# Mutations in an antibody Fv modelled against 4a-hydroxytetrahydrobiopterin dehydratase

A tyrosine on a β-strand, contacted by both CDR-H2 and CDR-H3 of the starting antibody, marked the site studied here. The target was 4a-hydroxytetrahydrobiopterin dehydratase from a Gammaproteobacteria bacterium.

Target sequence: MTALADRDIEPLSKASKSPSTEEIKELLNEIPSWKVNYSIDGKYYYLERKFKCSAYPAVISFHNQVAELAETVQHHPEMITEYHYLTVKWWSHSVGGLHVNDFIMAAKCDQIHNTV

Starting Fv: VH: QVQLVQSGAEVKKPGASVKVSCKASGYKFDRFAVSWVRQAPGQGIEWMGWIVNKLELFNYAQKVQGRVTMTTDRSTSTAYMDLRSLRSDDTAVYYCARSKVSISVNGDWDVSMDVWGQGTTVTVSS VL: DVVMTQSPLSLPVTLGQPASISCRSSQSLLDDWDDILLNWFQQRPGQSPRRLIYKASNRASGVPDRFSGSGSGTDFTLKISRVEAEDVGFYYCMQTLTSPPTFGGGTKVEIK

Modelled complex:
Amino acid sequence: MTALADRDIEPLSKASKSPSTEEIKELLNEIPSWKVNYSIDGKYYYLERKFKCSAYPAVISFHNQVAELAETVQHHPEMITEYHYLTVKWWSHSVGGLHVNDFIMAAKCDQIHNTV
Amino acid sequence: QVQLVQSGAEVKKPGASVKVSCKASGYKFDRFAVSWVRQAPGQGIEWMGWIVNKLELFNYAQKVQGRVTMTTDRSTSTAYMDLRSLRSDDTAVYYCARSKVSISVNGDWDVSMDVWGQGTTVTVSS
Amino acid sequence: DVVMTQSPLSLPVTLGQPASISCRSSQSLLDDWDDILLNWFQQRPGQSPRRLIYKASNRASGVPDRFSGSGSGTDFTLKISRVEAEDVGFYYCMQTLTSPPTFGGGTKVEIK
Repeated sequence: MTALADRDIEPLSKASKSPSTEEIKELLNEIPSWKVNYSIDGKYYYLERKFKCSAYPAVISFHNQVAELAETVQHHPEMITEYHYLTVKWWSHSVGGLHVNDFIMAAKCDQIHNTV
Repeated sequence: QVQLVQSGAEVKKPGASVKVSCKASGYKFDRFAVSWVRQAPGQGIEWMGWIVNKLELFNYAQKVQGRVTMTTDRSTSTAYMDLRSLRSDDTAVYYCARSKVSISVNGDWDVSMDVWGQGTTVTVSS
Repeated sequence: DVVMTQSPLSLPVTLGQPASISCRSSQSLLDDWDDILLNWFQQRPGQSPRRLIYKASNRASGVPDRFSGSGSGTDFTLKISRVEAEDVGFYYCMQTLTSPPTFGGGTKVEIK
């Protein structure tokens, strides 16, 4: 069984679907520090984690590594930088919410953070 | 104004079932979860479970697992708690409360309980 | 389950005087987000509970500023700076860090 962080993201199409409730529970077990939240505008669910970093240069370095990954795979997050924190949010426009790719990217963010 | 209005008091015999309703108004029902708790006479508050209104995702307390079903009807903005195989120690006031949706494995599903219903007294006696 | 212990169980108070209620958890309530997942609820006689404090120290909307929460780790305090007659009732702490969410046993506040 391939860990989420080691999986390639899947191509999206009109047939792509959000994971079922049970699938979401299983996927969250692999990214236990992430939350599923509902957007302020009431339109979609998203994954969110607030990462604590040692200092602002570490926040920027982590941000840039996530941004480079996102551009490479062509799936992009929302990110908020603060003095000691990077908040990262994942969701997929194509399904209007959560797709398995968002969980894969969350796991890759965890992997990046563990190395900085 | 944000409001949760519950169904009226129930008197039941052991072995029966009860279904308590909780009608929401004044907010976007789909954006939230409903939590259920109960308070036995002279006792503290005990959590029973919650349901995320739009996702139909639920979580129940272990001691009522298998006897409880929580559902919602999004068209009427109403949550329901159905408790089966009633026992005398199920006698309590049952409350619904609004909770935001913020779900993680590390913590419990977020149980903010910022707005509460008025309570429904359920009495189980022979 | 996380055990929440409140003290005192009963707190007779004098109108206009301060009051303080203690809550202790069996483990730290700090989450990975640096939030302290401790709540305080008030239940007036014959009424449903209402939330007073969330995340240990934040007043909920519409709660008078005479109510304040403090604490960290495992020890938490709810304070009422000047008790009013309407403050009579039960007060409960609740943790939401781990499943299941658990409540303290309650503290009865009554006027002497």

Every structure and effect reported here came from computational prediction, and none was measured. Antibody residues carry the prefix H: (heavy) or L: (light), target residues carry none, and numbering runs sequentially along each chain.

In the starting model, CDR-H1 and CDR-H2 gathered around that tyrosine, Y45, and nearby Y38. CDR-H3 followed the K35–N37 strand toward L28 and P32, while CDR-L1 reached K35, K50 and Y85. Each design was built on and compared with the template, meaning the best sequence up to that point.

Design 1. Due to H:V101->W, H:N106->D and L:W33->Q, the predicted interaction was undermined. H:V101 had rested against Y45, H:N106 had hydrogen-bonded to the P32 backbone, and L:W33 had covered K35 and E48–K50. The mutant could not be placed reliably on the target, so the loss could not be traced to any one mutation.

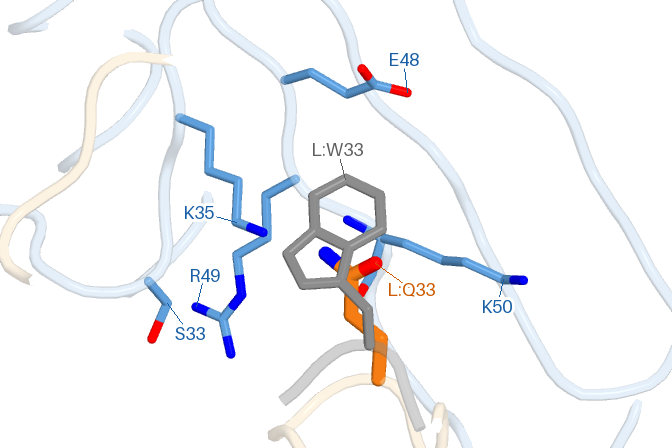
L:W33->Q near K35, E48, R49 and K50, with the old side chain gray, the new one orange and target residues blue, as in all close-ups. Here and below, any dashes link polar atoms that lie close in one sampled model; the description keeps to bonds found in a majority of the models.

Design 2. For H:S102->M, H:I103->Q and H:W109->D, all in CDR-H3, the result was poorer predicted binding. H:S102 had hydrogen-bonded to N37 and H:I103 had paired its backbone with V36, whereas H:W109 had no stable contact. No dependable complex emerged. Methionine lacks the serine hydroxyl, but the other mutations could equally have disturbed the loop.

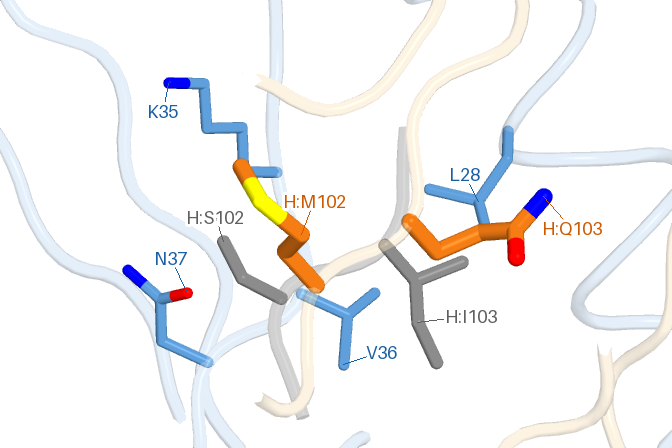
H:S102->M and H:I103->Q beside L28, K35, V36 and N37.

Design 3. The mutant carrying H:D30->G, H:R31->L and H:I103->A looked like a step backward in the prediction. H:R31 of CDR-H1 had lain against Y38 and G42 and hydrogen-bonded to the backbone of I40 and D41, which a leucine side chain cannot do. H:D30 had only grazed the tyrosines. The binding mode became uncertain, and the starting sequence remained the template.

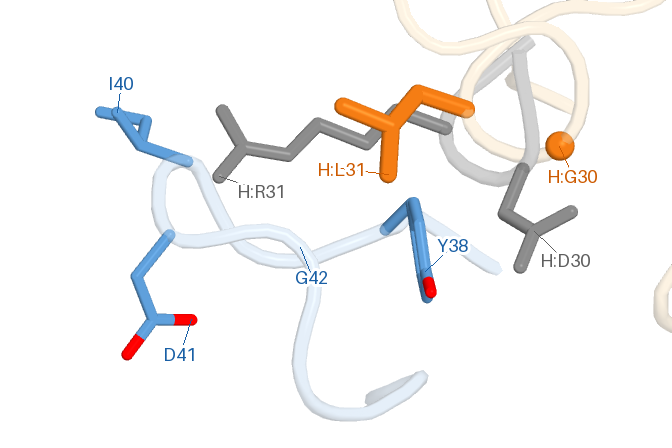
H:R31->L and H:D30->G near Y38, I40, D41 and G42.

Design 4. Compared with the template, H:V105->A produced tighter predicted binding. In CDR-H3, valine had pressed against L28, N29 and P32, where a helix gives way to a loop; alanine kept L28 and P32. Elsewhere, H:K54 lost its hydrogen bond to Y38 and H:V101 left Y45. A gain despite these losses suggested that a small side chain seated the loop more comfortably. The mutation was carried forward.

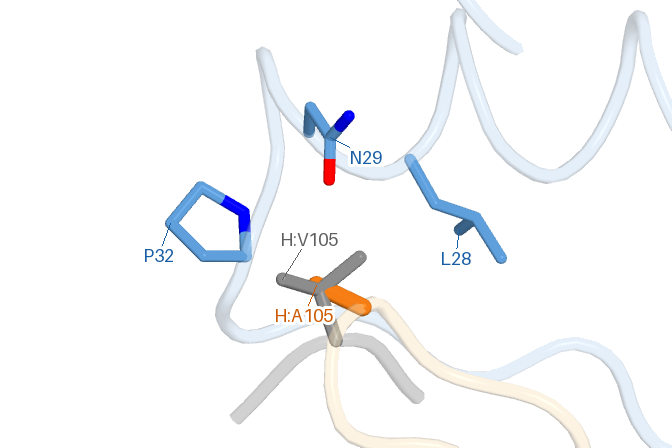
H:V105->A facing L28, N29 and P32.

Design 5. Once H:D30->L, H:D110->Q and L:D34->P were introduced, the Fv became a much weaker predicted binder. The heavy-chain aspartates had made little or no contact, but L:D34 had hydrogen-bonded to Y85. Proline removes that carboxylate and restricts the backbone, and the set as a whole removed three negative charges. Without a credible docked structure, these explanations could not be separated.

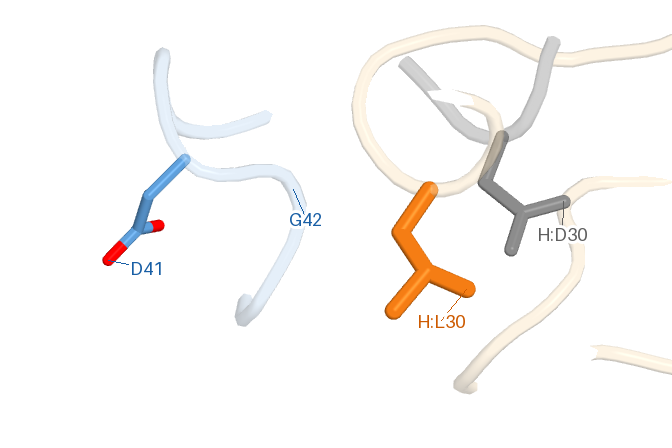
H:D30->L near D41 and G42.

Design 6. Due to H:F32->L, H:L55->F and H:S102->N, the modelled interaction was severely undermined. H:F32 had brushed Y38, H:L55 had contacted Y45, and H:S102 had lain against K35 while hydrogen-bonding to N37. The model found no settled orientation. As in design 2, a larger residue at H:102 accompanied the loss, though again not alone.

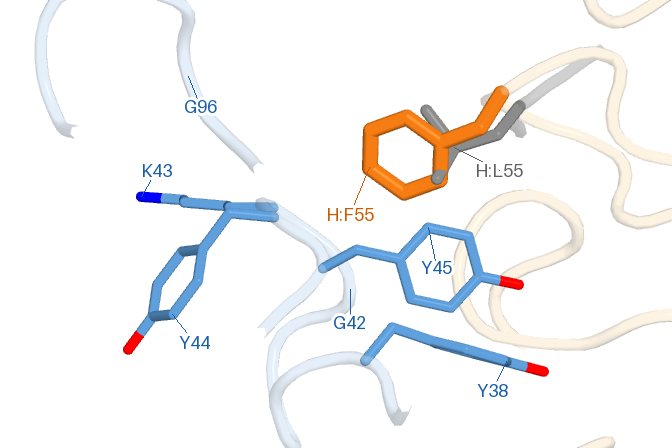
H:L55->F with Y38, G42, K43, Y44, Y45 and G96.

Design 7. For L:W33->V, the finding was improved predicted binding. The CDR-L1 tryptophan had spread across K35, E48, R49 and K50, while valine touched only K50. Its neighbor L:D34 now packed against K52 and Y85 and formed a salt bridge with K52. Removing the bulky ring probably let this acidic loop approach the lysines more closely. This design became the template.

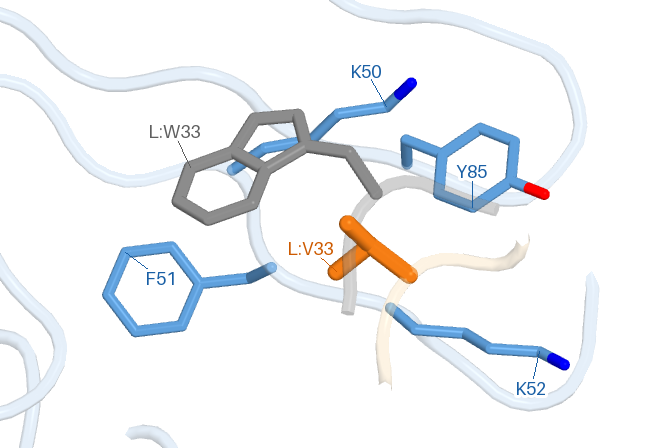
L:W33->V near K50, F51, K52 and Y85, with the old binder laid onto the new pose.

Design 8. The H:R31->L, H:F32->Y and H:I103->V mutant appeared to be a setback for predicted binding. Arginine had packed against Y38 and G42 and hydrogen-bonded to the I40 backbone; leucine merely skimmed Y38–D41. H:32 stayed clear of the target, and H:103 kept its backbone bond to V36. The arginine contacts were the visible loss, but a cost from valine could not be excluded.

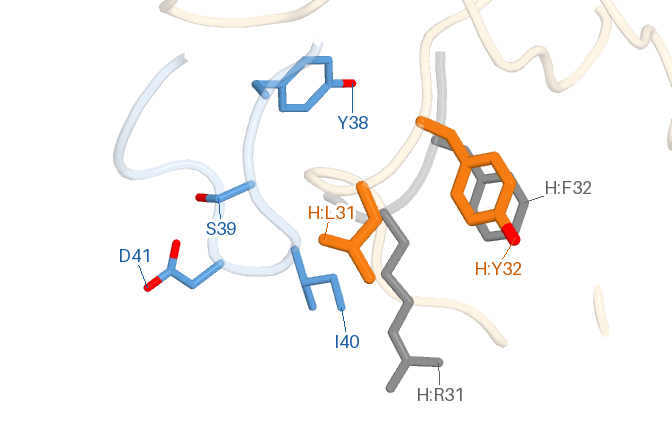
H:R31->L and H:F32->Y near Y38, S39, I40 and D41, with the old binder laid onto the new pose.

Design 9. Together, H:F32->Y, H:K100->Q and H:W109->L gave tighter predicted binding than the template. None of these positions held a stable target contact before or after. However, H:V101 gained a backbone hydrogen bond with Y38, extending the pairing of CDR-H3 along the strand, and H:D110 formed a salt bridge with K35. The effect was presumably indirect, through loop shape or reduced positive charge. All three were retained, with no individual credit assignable.

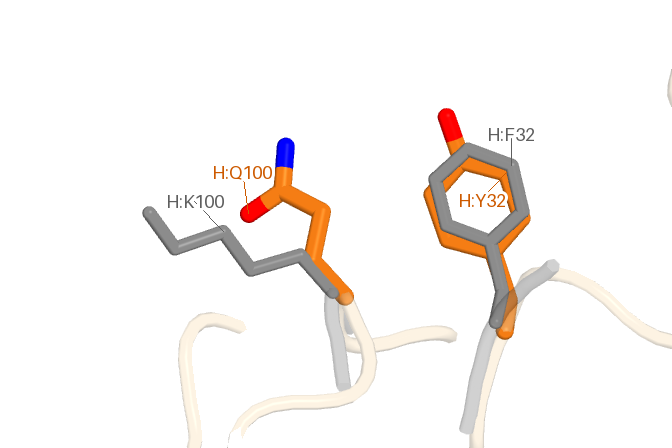
H:F32->Y and H:K100->Q, with no target residue close enough to be drawn.

Design 10. Once H:L55->I, H:I103->L and L:D34->T were introduced, the Fv was predicted to bind far more weakly. H:L55 had contacted T21 and Y45, H:I103 had paired with V36, and L:D34 had engaged K52 and Y85. No trustworthy arrangement was obtained. Threonine cannot form the K52 salt bridge, but the two swaps between leucine and isoleucine also altered side-chain branching at the interface.

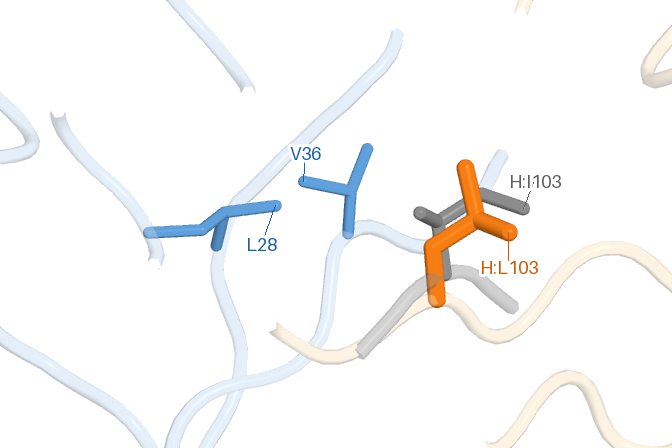
H:I103->L beside L28 and V36.

Design 11. Due to H:D30->S, H:K54->E and H:I103->V, the computed interaction was weakened. Glutamate at H:54 added a hydrogen bond to the existing Y45 contact, serine grazed Y45, and valine kept the V36 backbone bond. H:Y32 reached I40, and H:E56 replaced H:L55 and H:L57 at T21, while H:R31 left G42. The new polar contacts apparently did not offset this rearrangement or the shorter side chain at H:103.

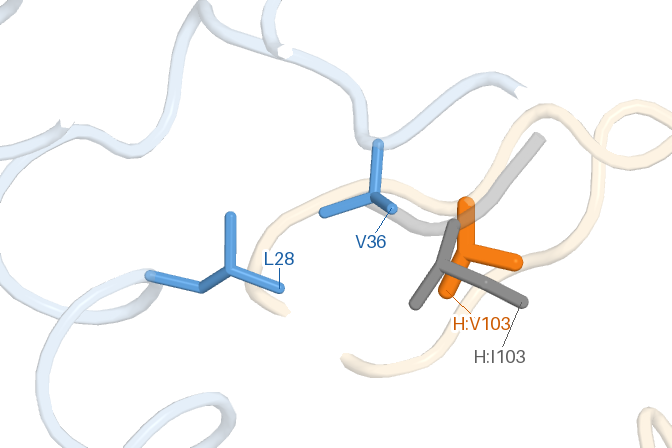
H:I103->V beside L28 and V36.

Design 12. With H:D30->T, H:N53->L and H:K54->Y, the outcome was better predicted binding. Lysine at H:54 had touched Y45, whereas tyrosine packed against both V36 and Y45, plausibly a better match for this hydrophobic patch. H:T30 only brushed Y45, and H:L53 made no stable contact. H:R31 shifted from G42 to Y45, H:Y32 reached I40, and H:L55 traded its Y45 contact and T21 backbone bond for packing on T21. The contribution of tyrosine was not isolated, and all three mutations entered the template.

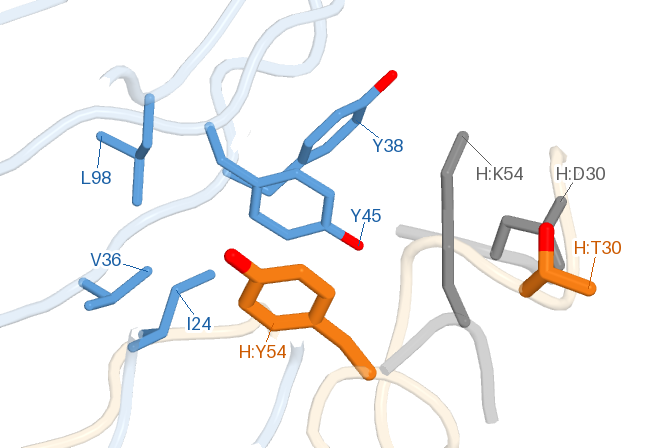
H:K54->Y and H:D30->T near I24, V36, Y38, Y45 and L98.

Design 13. The H:R31->E mutant looked like a step backward in predicted affinity. Arginine had lain against Y38 and Y45. Glutamate kept Y38, hydrogen-bonded to it and formed a salt bridge with K43, but lost Y45; H:Y54 also slipped off V36. Packing across both rings thus seemed worth more than the new ion pair, perhaps because water competes for charges at a protein surface.

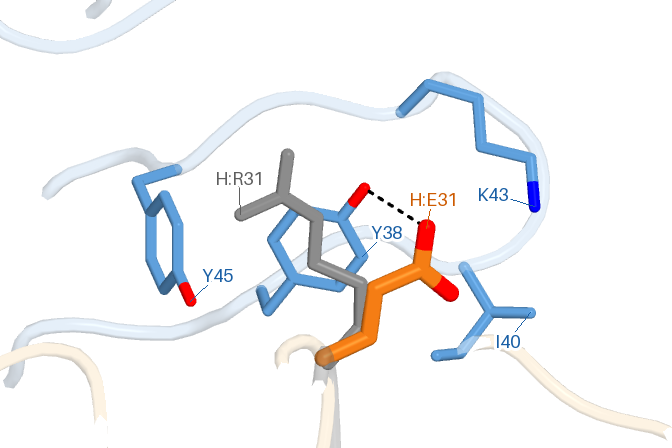
H:R31->E among Y38, I40, K43 and Y45.

Design 14. Relative to the template, H:Y54->L, H:S102->Y and H:I103->V produced much looser predicted binding. Leucine still covered V36 and Y45 and added Y38, and valine kept the V36 backbone bond. Tyrosine at H:102 packed against K35 and N37 but lost the hydrogen bond to N37. The H:V101–Y38 backbone bond disappeared, as did the H:R31–Y45 and H:Y32–I40 contacts. The large ring may have pried CDR-H3 from the strand, although it was not tested alone.

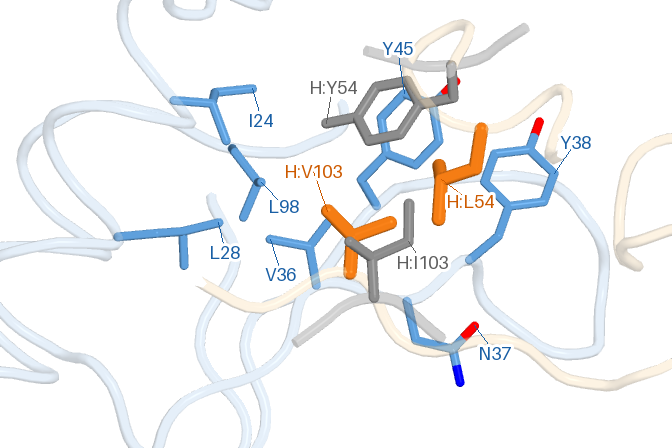
H:Y54->L and H:I103->V near I24, L28, V36, N37, Y38 and Y45.

Design 15. Once H:S104->T was introduced, the Fv became a far weaker binder in the model. Serine had lightly touched W34 and K35, whereas threonine packed against K35. The H:D110–K35 salt bridge was lost, along with the H:A105–P32 and H:L55–T21 contacts. New contacts from H:L57 to K25 and H:V101 to Y45 did not compensate. The added methyl group probably crowded K35 and displaced the loop.

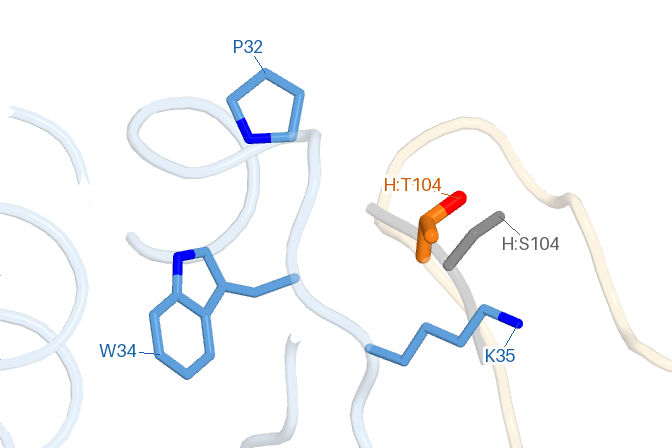
H:S104->T beside P32, W34 and K35.

Design 16. Due to H:I103->V alone, the predicted interaction was sharply undermined. The backbone bond to V36 persisted, H:L55 left T21, and H:L57 and H:V101 gained contacts with K25 and Y45. These shifts did not explain so large a loss. The extra carbon of isoleucine may help to seat the loop, and its removal may also have contributed to designs 8, 11 and 14.

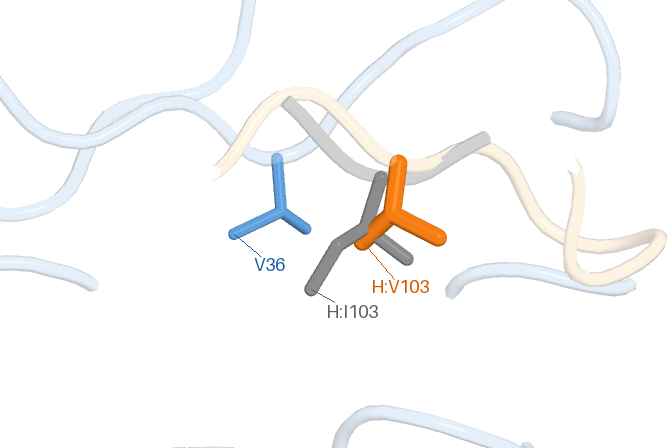
H:I103->V next to V36.

Design 17. For H:L55->F, H:I103->V and H:S104->T combined, predicted binding deteriorated. Phenylalanine kept the leucine's contacts with T21, I24 and K25 and also reached V36, while H:Y54 moved from V36 to T21. Valine retained its backbone bond, threonine again pressed on K35, and H:E56 came near the like-charged E22. The loss was smaller than with either CDR-H3 mutation alone, so phenylalanine may have partly compensated, or the two penalties did not add.

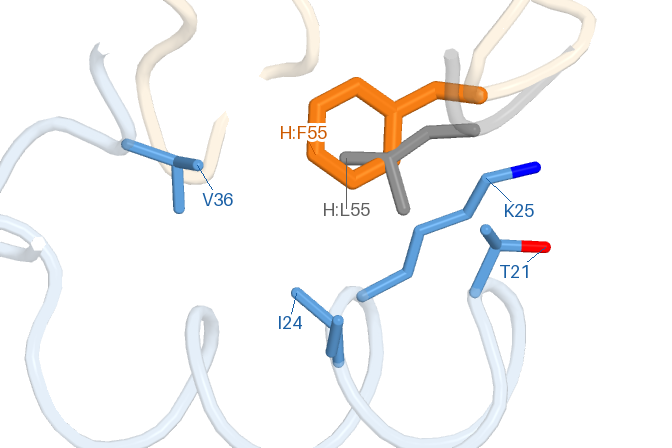
H:L55->F facing T21, I24, K25 and V36.

Design 12 was the best overall, with a confidently modelled interface and far better predicted binding than the start. It carried H:D30->T, H:F32->Y, H:N53->L, H:K54->Y, H:K100->Q, H:V105->A, H:W109->L and L:W33->V.

Final Fv: VH: QVQLVQSGAEVKKPGASVKVSCKASGYKFTRYAVSWVRQAPGQGIEWMGWIVLYLELFNYAQKVQGRVTMTTDRSTSTAYMDLRSLRSDDTAVYYCARSQVSISANGDLDVSMDVWGQGTTVTVSS VL: DVVMTQSPLSLPVTLGQPASISCRSSQSLLDDVDDILLNWFQQRPGQSPRRLIYKASNRASGVPDRFSGSGSGTDFTLKISRVEAEDVGFYYCMQTLTSPPTFGGGTKVEIK

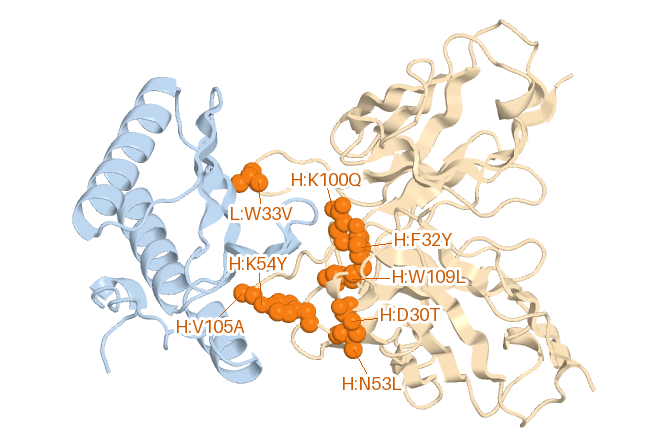
The whole final complex, with the target pale blue, the binder pale orange and side chains that differ from the start as orange spheres.

The predictions favored a CDR-H3 fitted closely along the K35–Y38 strand, with backbone bonds from H:V101 to Y38 and from H:I103 to V36. They favored isoleucine at H:103, serine at H:104 and alanine at H:105, facing L28 and P32. The best model also used a small hydroxyl side chain at H:102 for N37 and a carboxylate at H:110 for K35.

Around Y38 and Y45, the models preferred broad packing, with arginine at H:31 and, on evidence from combined mutations, tyrosines at H:54 against V36 and Y45 and at H:32 against I40. H:L55 supplied a hydrophobic contact with the helix at T21 and I24. At the lysine-bearing strand, they favored a compact valine at L:33 flanked by acids, with L:D34 engaging K52 and Y85 and L:D35 pairing with K50.

Single mutations argued against valine at H:103, threonine at H:104, glutamate at H:31, and a return to the bulkier residues at H:105 and L:33. Enlarging H:102 and replacing L:D34 were disfavored less certainly, having been tested only in combination. At this site, the predictions rewarded close fit more consistently than added bulk or an extra polar bond.